# A nanobody against an Actinophytocola xanthii VWFA domain-containing protein

A tryptophan on a helix, near an arginine-rich loop, marked the site on our target, the VWFA domain-containing protein from Actinophytocola xanthii. All structures and binding effects here were model predictions, and experiments might show otherwise.

Target sequence: MSVTSDLEQLNEDLGEFRRALLADPTGAASRLSVIAFSGTAEVLLPLSPVVEIAEMPLLRPGSATNFGPAFTLLRETMARDLDGLAAVERRPAVLFLSDGQPSDPASWPPTYADLAALGPVVVALAVGEAELSTLRRIGTGGVVRRRALVGPGTALVSWVRELTR

Starting nanobody: EVQLVESGGGTVQPGGSLRLSCEVSGTISPLDILGWDRQAPGKQRELVATIISGTILGYADSVKGRFAISRDKDKNTVYLEMNNLKPEDTAVYYCDVPPLIEKSPDDKDSWGQGTQVTVSS

Folding the sequences together gives this model.
């Protein structure tokens, strides 16, 4: 399976997820941010109400898959976003989309531990021919099962509903 | 441990209707994926209908508009209403209830013995 087809799958899943969230009353009331990572990490979409997102950002190919920068950036942005919401108890949720094959296997675990200290619910979605053991280490809330007839973006609205109560 | 008992199969003429039931022992989570598969003789198993959270539905193109999957909220029962049945619908029908989010590699699909549906004139 080519890298191009995996990337196309990711972009389709993201678009489907946005459309499905908008169609659901609980999903439409939620907020979403997107961090892309390859050799470095960047915020493609800052935390935004779903109703204000016109379209999901497109993910682009990169040369490396470094998890450490992703977890470091995610921890920093999550801490900032939670501070901005301080009056209300909120448990952040992370959907980690990856093939589970990091270029930095020795470096990412300490950065993940720092992120985990903030207490998010982390669920992983496997992409392509994924390494599931690594994804299970990251997705402490579990790994999403892909099912024929319903795309994962649509199916994950049920997870979003459960996060809110 | 989850146990699944399918029922409601039988023999009908083309154009007929059947309603399959799947009784699930144990607790069904809102995050469980409920589905019906079928396997005709000499064919590969195929998923024909699925329902998640009682409201998210998926159907194979071959049954869309003729089959309807549903769940009774007060019972651990999943239904498949099959209308306008055709000879190509002949198969053993199985239900399954895998989780949407797997927390362990041991979280596997479970199937009962299935229920036979035969459509013949």
């Amino acid at each position: 399976m080519s890298v191009t087809s995996d990337l196309e799958q990711l972009n389709e899943d993201l678009g489907e997820f946005r459309r499905a969230l908008l169609a659901d009353p609980t999903g439409a009331a939620s907020r979403l941010s997107v961090i892309a990572f390859s050799g470095t990490a960047e915020v493609l979409l800052p935390l935004s109400p779903v109703v204000e997102i016109a379209e999901m950002p497109l993910l682009r190919p990169g040369s490396a898959t470094n998890f450490g920068p992703a977890f470091t950036l995610l921890r920093e942005t999550m801490a900032r976003d939670l501070d901005g919401l301080a009056a209300v108890e909120r448990r952040p949720a992370v959907l980690f989309l990856s093939d589970g094959q990091p270029s930095d296997p020795a470096s990412w675990p300490p950065t993940y531990a720092d992120l985990a200290a903030l207490g998010p619910v982390v669920v992983a979605l496997a992409v392509g021919e994924a390494e599931l053991s690594t994804l299970r280490r990251i997705g402490t809330g579990g790994v999403v099962r892909r099912r024929a007839l319903v795309g994962p973006g649509t199916a994950l609205v049920s997870w979003v509903r459960e996060l809110t109560r | 441990e989850v146990q699944l008992v399918e029922s409601g199969g039988g023999t009908v003429q083309p154009g007929g209707s059947l309603r399959l039931s799947c009784e699930v022992s144990g607790t069904i989570s809102p995050l469980d994926i409920l589905g019906w598969d079928r396997q005709a003789p000499g064919k590969q198993r195929e998923l024909v209908a699925t329902i998640i959270s009682g409201t998210i539905l998926g159907y194979a193109d071959s049954v869309k508009g003729r089959f309807a999957i549903s769940r009774d909220k007060d019972k651990n029962t999943v239904y498949l209403e099959m209308n306008n049945l055709k000879p190509e619908d002949t198969a053993v029908y199985y239900c399954d209830v895998p989780p949407l989010i797997e927390k362990s590699p041991d979280d596997k699909d479970s199937w009962g013995q299935g229920t036979q549906v035969t459509v013949s004139s």

Numbering ran sequentially along each chain, so residues cited from 123 upward belong to the target and the rest to the binder. Initially, the binder's Leu31 and Ile101 lay against Trp159, while acidic CDR3 residues paired with Arg145 and Arg147. Each design was built on and compared with the best so far, the baseline.

## Design 1

With leucine 31 changed to isoleucine and threonine 50 to glutamate, the predicted interaction was essentially undisturbed, and the baseline stayed. In CDR2, Glu50 gained a salt bridge to the target's Arg147 and a hydrogen bond to the Val150 backbone, but in CDR1, Ile31 lost Trp159. Gain and loss may have cancelled.

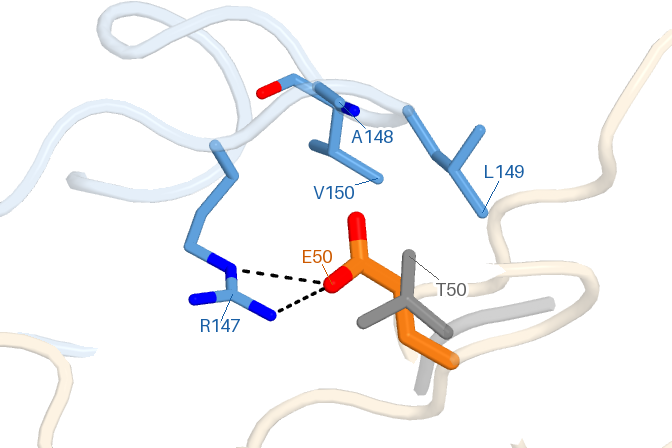
Threonine 50 to glutamate, with the old side chain gray, the new one orange, and target residues Arg147 to Val150 blue. These views use one predicted model apiece and draw its polar contacts as dashes; the text follows the consensus of the predictions, so the two can differ.

## Design 2

The predicted outcome of aspartate 96 to glutamate and proline 98 to glutamine, both in CDR3, was improved engagement. Position 96 gave up its salt bridge to Arg147, while Gln98 hydrogen-bonded to that arginine, where proline had only rested against it and Arg145. An amide plausibly suited this polar spot, though neither substitution was tested alone. Both were carried forward.

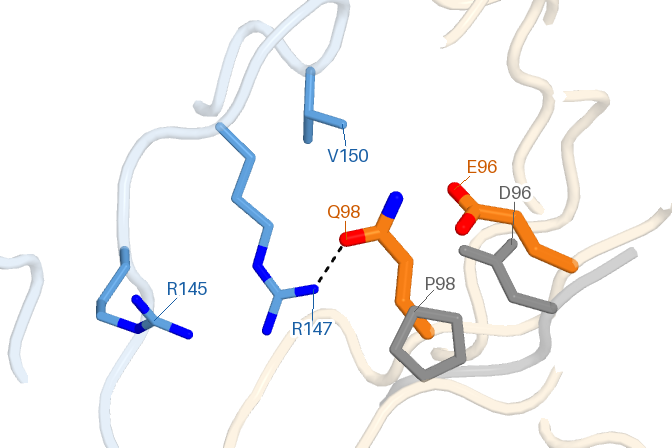
Proline 98 to glutamine and aspartate 96 to glutamate, with the target's Arg145, Arg147 and Val150.

## Design 3

All told, the variant with glutamate 102 to tyrosine and aspartate 109 to glutamine was predicted to bind much like the baseline, and was not kept. These CDR3 positions lost their salt bridges to the target's arginines, but Tyr102 preserved the backbone hydrogen bond with Val143. The binder's Glu96 also picked up Arg147, perhaps compensating.

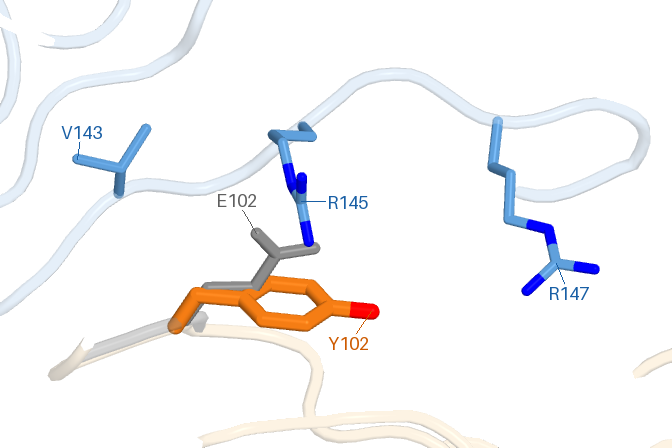
Glutamate 102 to tyrosine, beside the target's Val143, Arg145 and Arg147.

## Design 4

Due to leucine 31 to glutamine and leucine 100 to valine, the modelled interaction was undermined, and both were dropped. Gln31 no longer reached Trp159. In CDR3, Leu100 had covered Val144, Ala155 and Leu156, whereas the shorter valine met only Ala155. Either loss of hydrophobic contact could have been responsible.

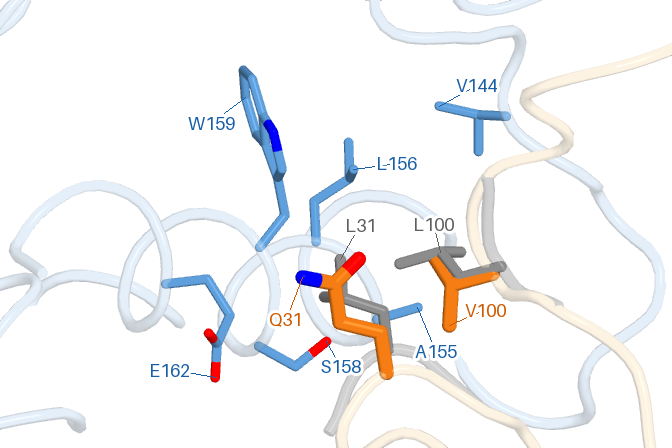
Leucine 100 to valine and leucine 31 to glutamine, with target residues including Val144, Ala155, Leu156 and Trp159.

## Design 5

The computed outcome of proline 30 to arginine, leucine 100 to isoleucine, serine 104 to tryptophan and proline 105 to tryptophan was a loss of engagement. Arg30 turned a packing contact with Glu162 into a salt bridge, but sat near the target's like-charged Arg165. Ile100 gained a backbone hydrogen bond to Arg145 while losing leucine's hydrophobic contacts. Trp104 found no stable partner, and Trp105 lay against Arg136 as proline had. The baseline stood.

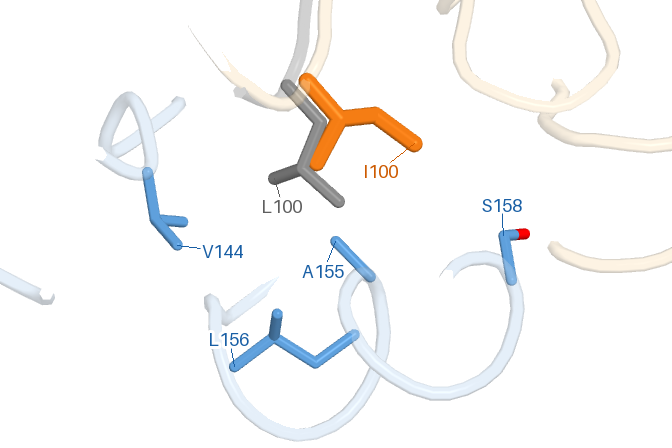
Leucine 100 to isoleucine, among the target's Val144, Ala155, Leu156 and Ser158.

## Design 6

All told, the variant with isoleucine 33 to leucine and threonine 50 to methionine was predicted to bind more weakly, and was set aside. Leu33 in CDR1 still met Val150. Met50 leaned on Leu149 but lacked the hydroxyl that had bonded to its backbone, a possible cost. The binder's Leu31 also slipped off Trp159.

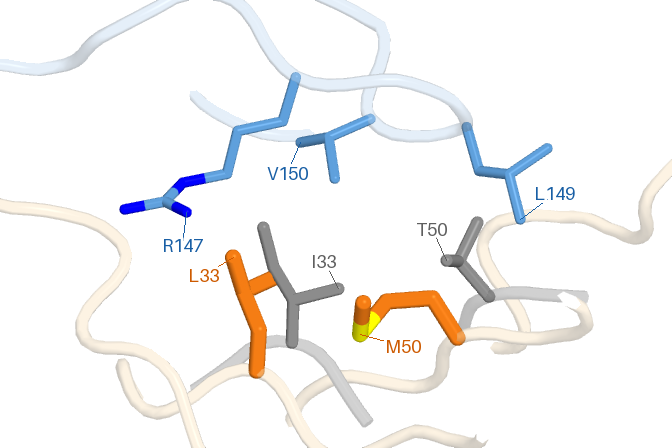
Threonine 50 to methionine and isoleucine 33 to leucine, near the target's Arg147, Leu149 and Val150.

## Design 7

Due to isoleucine 52 to methionine and leucine 100 to threonine, the predicted interaction was severely undermined, leaving the baseline in place. Ile52 in CDR2 had rested on Ser158, and Leu100 on a nonpolar patch that a small polar threonine would probably fill poorly. No reliable complex emerged, so I could not read the new contacts.

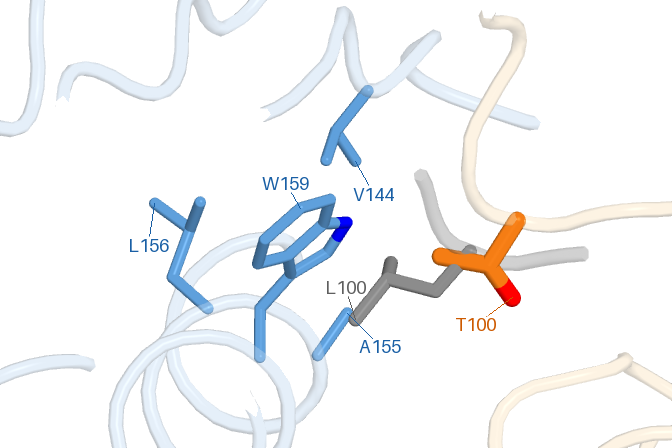
Leucine 100 to threonine, with the target's Val144, Ala155, Leu156 and Trp159.

## Design 8

The outcome of leucine 57 to valine, glycine 58 to isoleucine, tyrosine 59 to phenylalanine and proline 105 to isoleucine was a loss in predicted engagement. In CDR2, Val57 let go of Val150, Thr154 and Ala155, although Ile58 reached Leu149 and Val150. Contacts at positions 59 and 105 changed little. The binder's Leu31 again lost Trp159, so the new packing apparently fell short of the losses. None was retained.

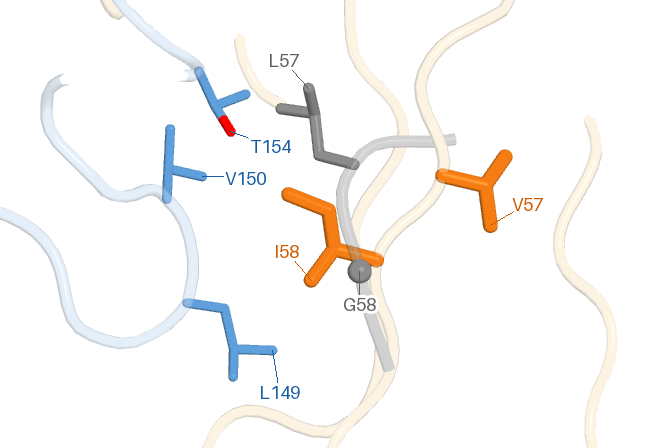
Leucine 57 to valine and glycine 58 to isoleucine by the target's Leu149, Val150 and Thr154, with the old binder laid onto the new pose.

## Design 9

All told, the variant with isoleucine 33 to leucine, threonine 50 to valine, threonine 55 to isoleucine and isoleucine 101 to lysine was predicted to bind far more weakly, and was discarded. It could not be placed with confidence. Ile101 had nestled among the target's Val123, Gly142, Val144 and Trp159, where burying a charge would probably be costly. Valine also removed the hydroxyl at position 50, so the blame remained uncertain.

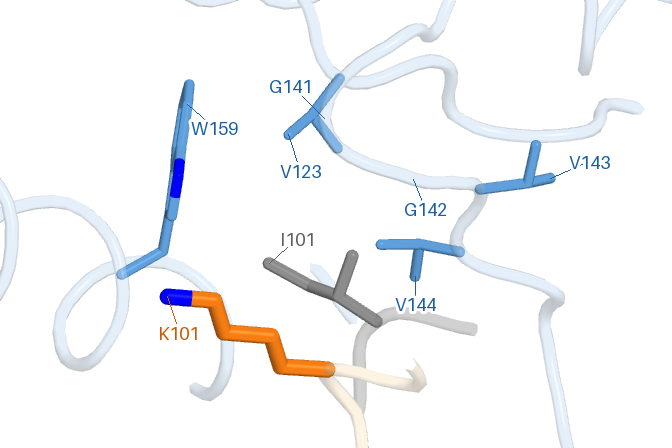
Isoleucine 101 to lysine by the target's Val123, Gly142, Val144 and Trp159, with the variant laid onto the earlier design's pose.

## Design 10

Due to leucine 57 to tryptophan, isoleucine 101 to histidine, proline 105 to tryptophan and aspartate 109 to alanine, the computed interaction was badly undermined. The binding geometry was unresolved, and the baseline held. A polar ring may have suited the hydrophobic pocket around position 101 poorly, but the bulky tryptophans, or removing Asp109's pairing with Arg147, could also have mattered.

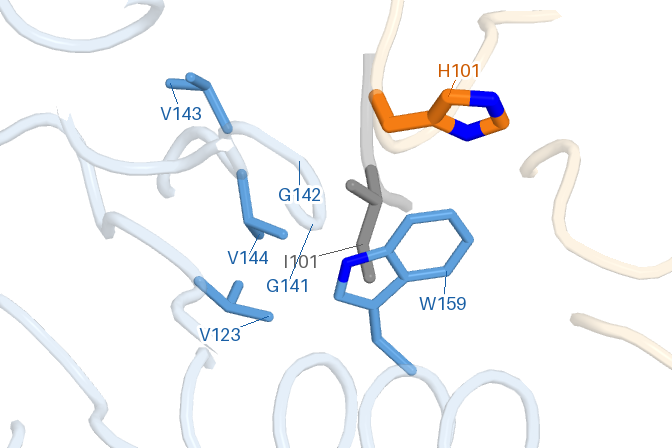
Isoleucine 101 to histidine, with the target's Val123, Gly141 to Val144, and Trp159.

## Design 11

The predicted outcome of proline 30 to aspartate, glycine 58 to valine, isoleucine 101 to tyrosine and proline 105 to aspartate was a large loss of engagement. Without a trustworthy pose, I could only suspect that tyrosine crowded the pocket by Trp159, or that Asp30 repelled Glu162, which proline had touched. Nothing was carried forward.

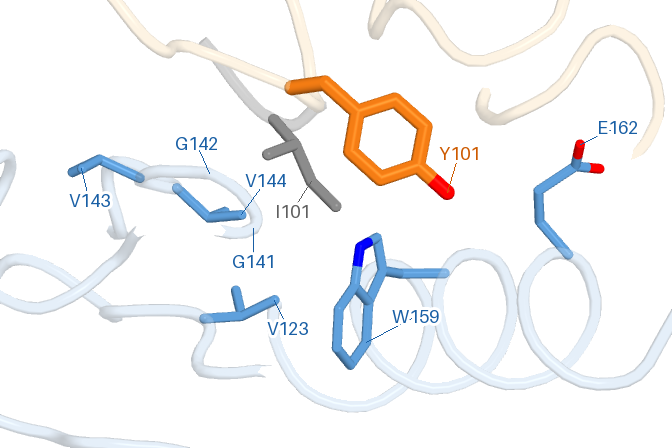
Isoleucine 101 to tyrosine, with target residues including Val123, Val144, Trp159 and Glu162.

## Design 12

All told, the isoleucine 33 to phenylalanine variant was predicted to bind more strongly, and became the baseline. Isoleucine had contacted only Val150, whereas the ring spanned the target's Arg147, Val150 and Ala155. Aromatic faces suit both arginine and aliphatic neighbours, which probably explained this single substitution's benefit. Nearby, the binder's Thr50 switched its hydrogen bond from Leu149 to Arg147.

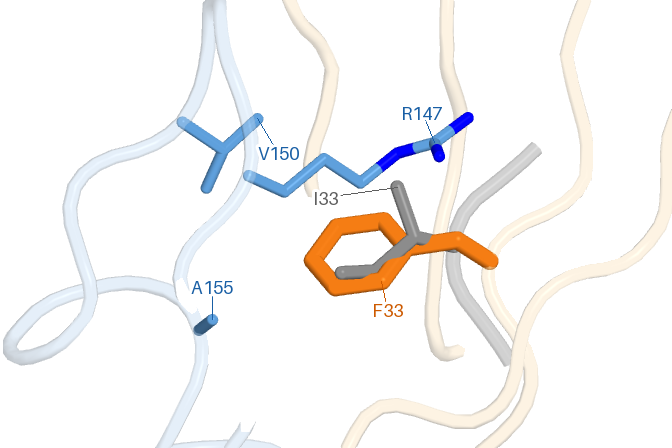
Isoleucine 33 to phenylalanine, among the target's Arg147, Val150 and Ala155.

## Design 13

Due to isoleucine 56 to threonine and leucine 100 to proline, the modelled interaction was greatly undermined, and neither was kept. Ile56 in CDR2 had lain along Val157, Ser158 and Arg161, while threonine merely grazed Val150 and Thr154. Pro100 retained the Ala155 contact and backbone bond to Arg145. The binder's Pro30 and Leu31 both lost Glu162, and Leu31 lost Trp159, suggesting a loosened hold on the helix.

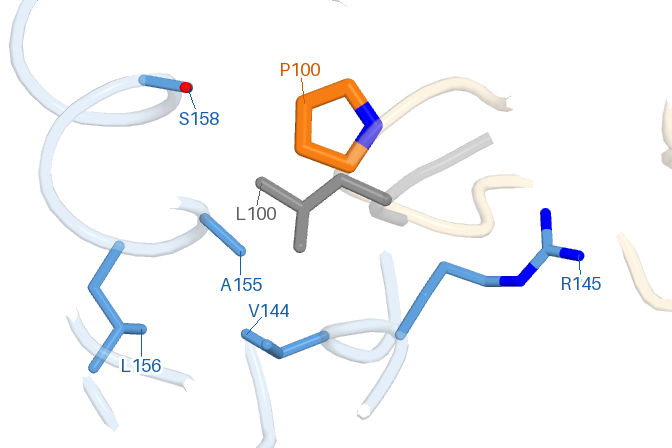
Leucine 100 to proline, with the target's Val144, Arg145, Ala155, Leu156 and Ser158.

## Design 14

The outcome of leucine 100 to phenylalanine and isoleucine 101 to glutamine was a large loss in expected engagement, so the baseline remained. The original pair had covered the target's Ala155, Val123, Gly142 and Trp159. The variant gave no dependable structure, but extra bulk at one position and polarity at the other plausibly spoiled that fit.

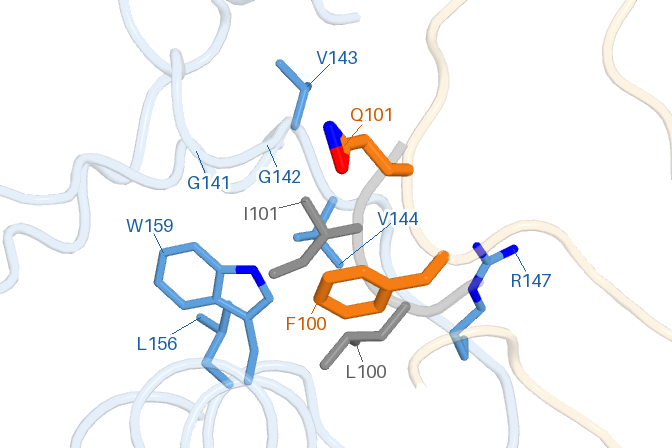
Leucine 100 to phenylalanine and isoleucine 101 to glutamine, with target residues including Gly142, Val144, Leu156 and Trp159.

## Design 15

All told, the variant with serine 53 to histidine, leucine 57 to isoleucine, glutamate 96 to aspartate and proline 105 to aspartate was predicted to bind more strongly, and all four were kept. In CDR2, His53 preserved serine's contacts with Ser158 and Arg161, adding packing and a hydrogen bond with Glu162. Position 57 still only brushed Val150, position 96 remained paired with Arg147, and Asp105 largely withdrew from Arg136. Histidine seemed the likeliest contributor, but no variant isolated it.

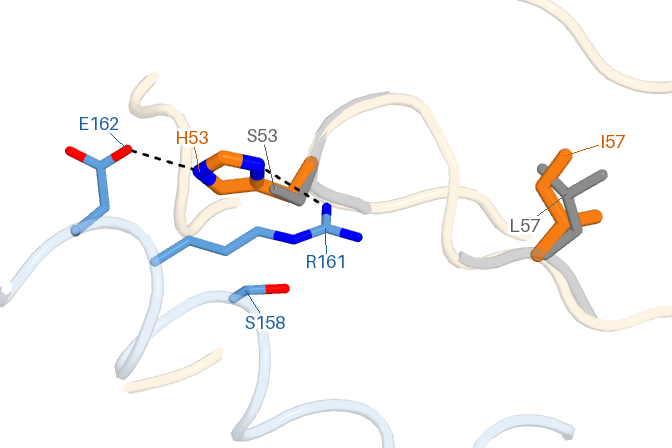
Serine 53 to histidine and leucine 57 to isoleucine, with the target's Ser158, Arg161 and Glu162.

## What the target wanted from a binder

Design 15 was the best overall, with predicted binding far better than the start. It carried Phe33, His53, Ile57, Gln98 and Asp105, with position 96 restored to aspartate.

Final nanobody: EVQLVESGGGTVQPGGSLRLSCEVSGTISPLDFLGWDRQAPGKQRELVATIIHGTIIGYADSVKGRFAISRDKDKNTVYLEMNNLKPEDTAVYYCDVQPLIEKSDDDKDSWGQGTQVTVSS

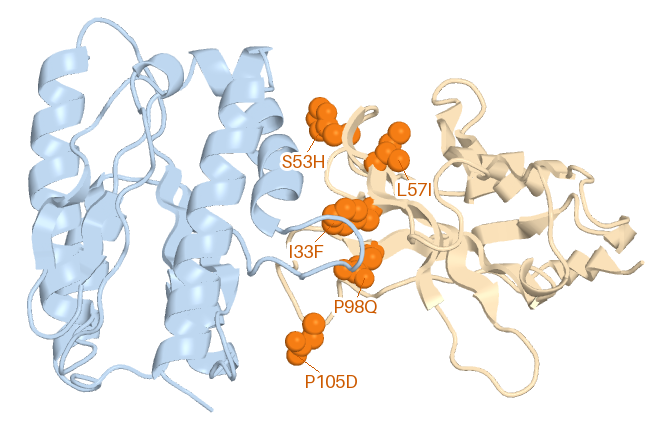
The whole final complex, with the target pale blue, the binder pale orange, and side chains that differ from the start as orange spheres.

The predictions favored an aliphatic core of binder Leu31 and Ile101 against the target's Trp159, and Leu100 against Ala155 and Leu156, with CDR3 backbone bonds to Val143 and Arg145. Around Arg147 they favored an aromatic ring at binder position 33, hydrogen-bonding side chains at 50 and 98, and an acid at 96. Along the helix, the preferred design placed hydrophobic Ile56 by Val157 and polar His53 by Arg161 and Glu162.

Salt bridges appeared more negotiable, since designs adding one at position 50 or removing those at 102 and 109 fared about the same as their baselines. The predictions argued mainly against charged, polar or bulky replacements for Ile101, against replacing Leu100, and against shortening the side chains at 56 and 57. Every design that did so fared worse, although each also carried other substitutions.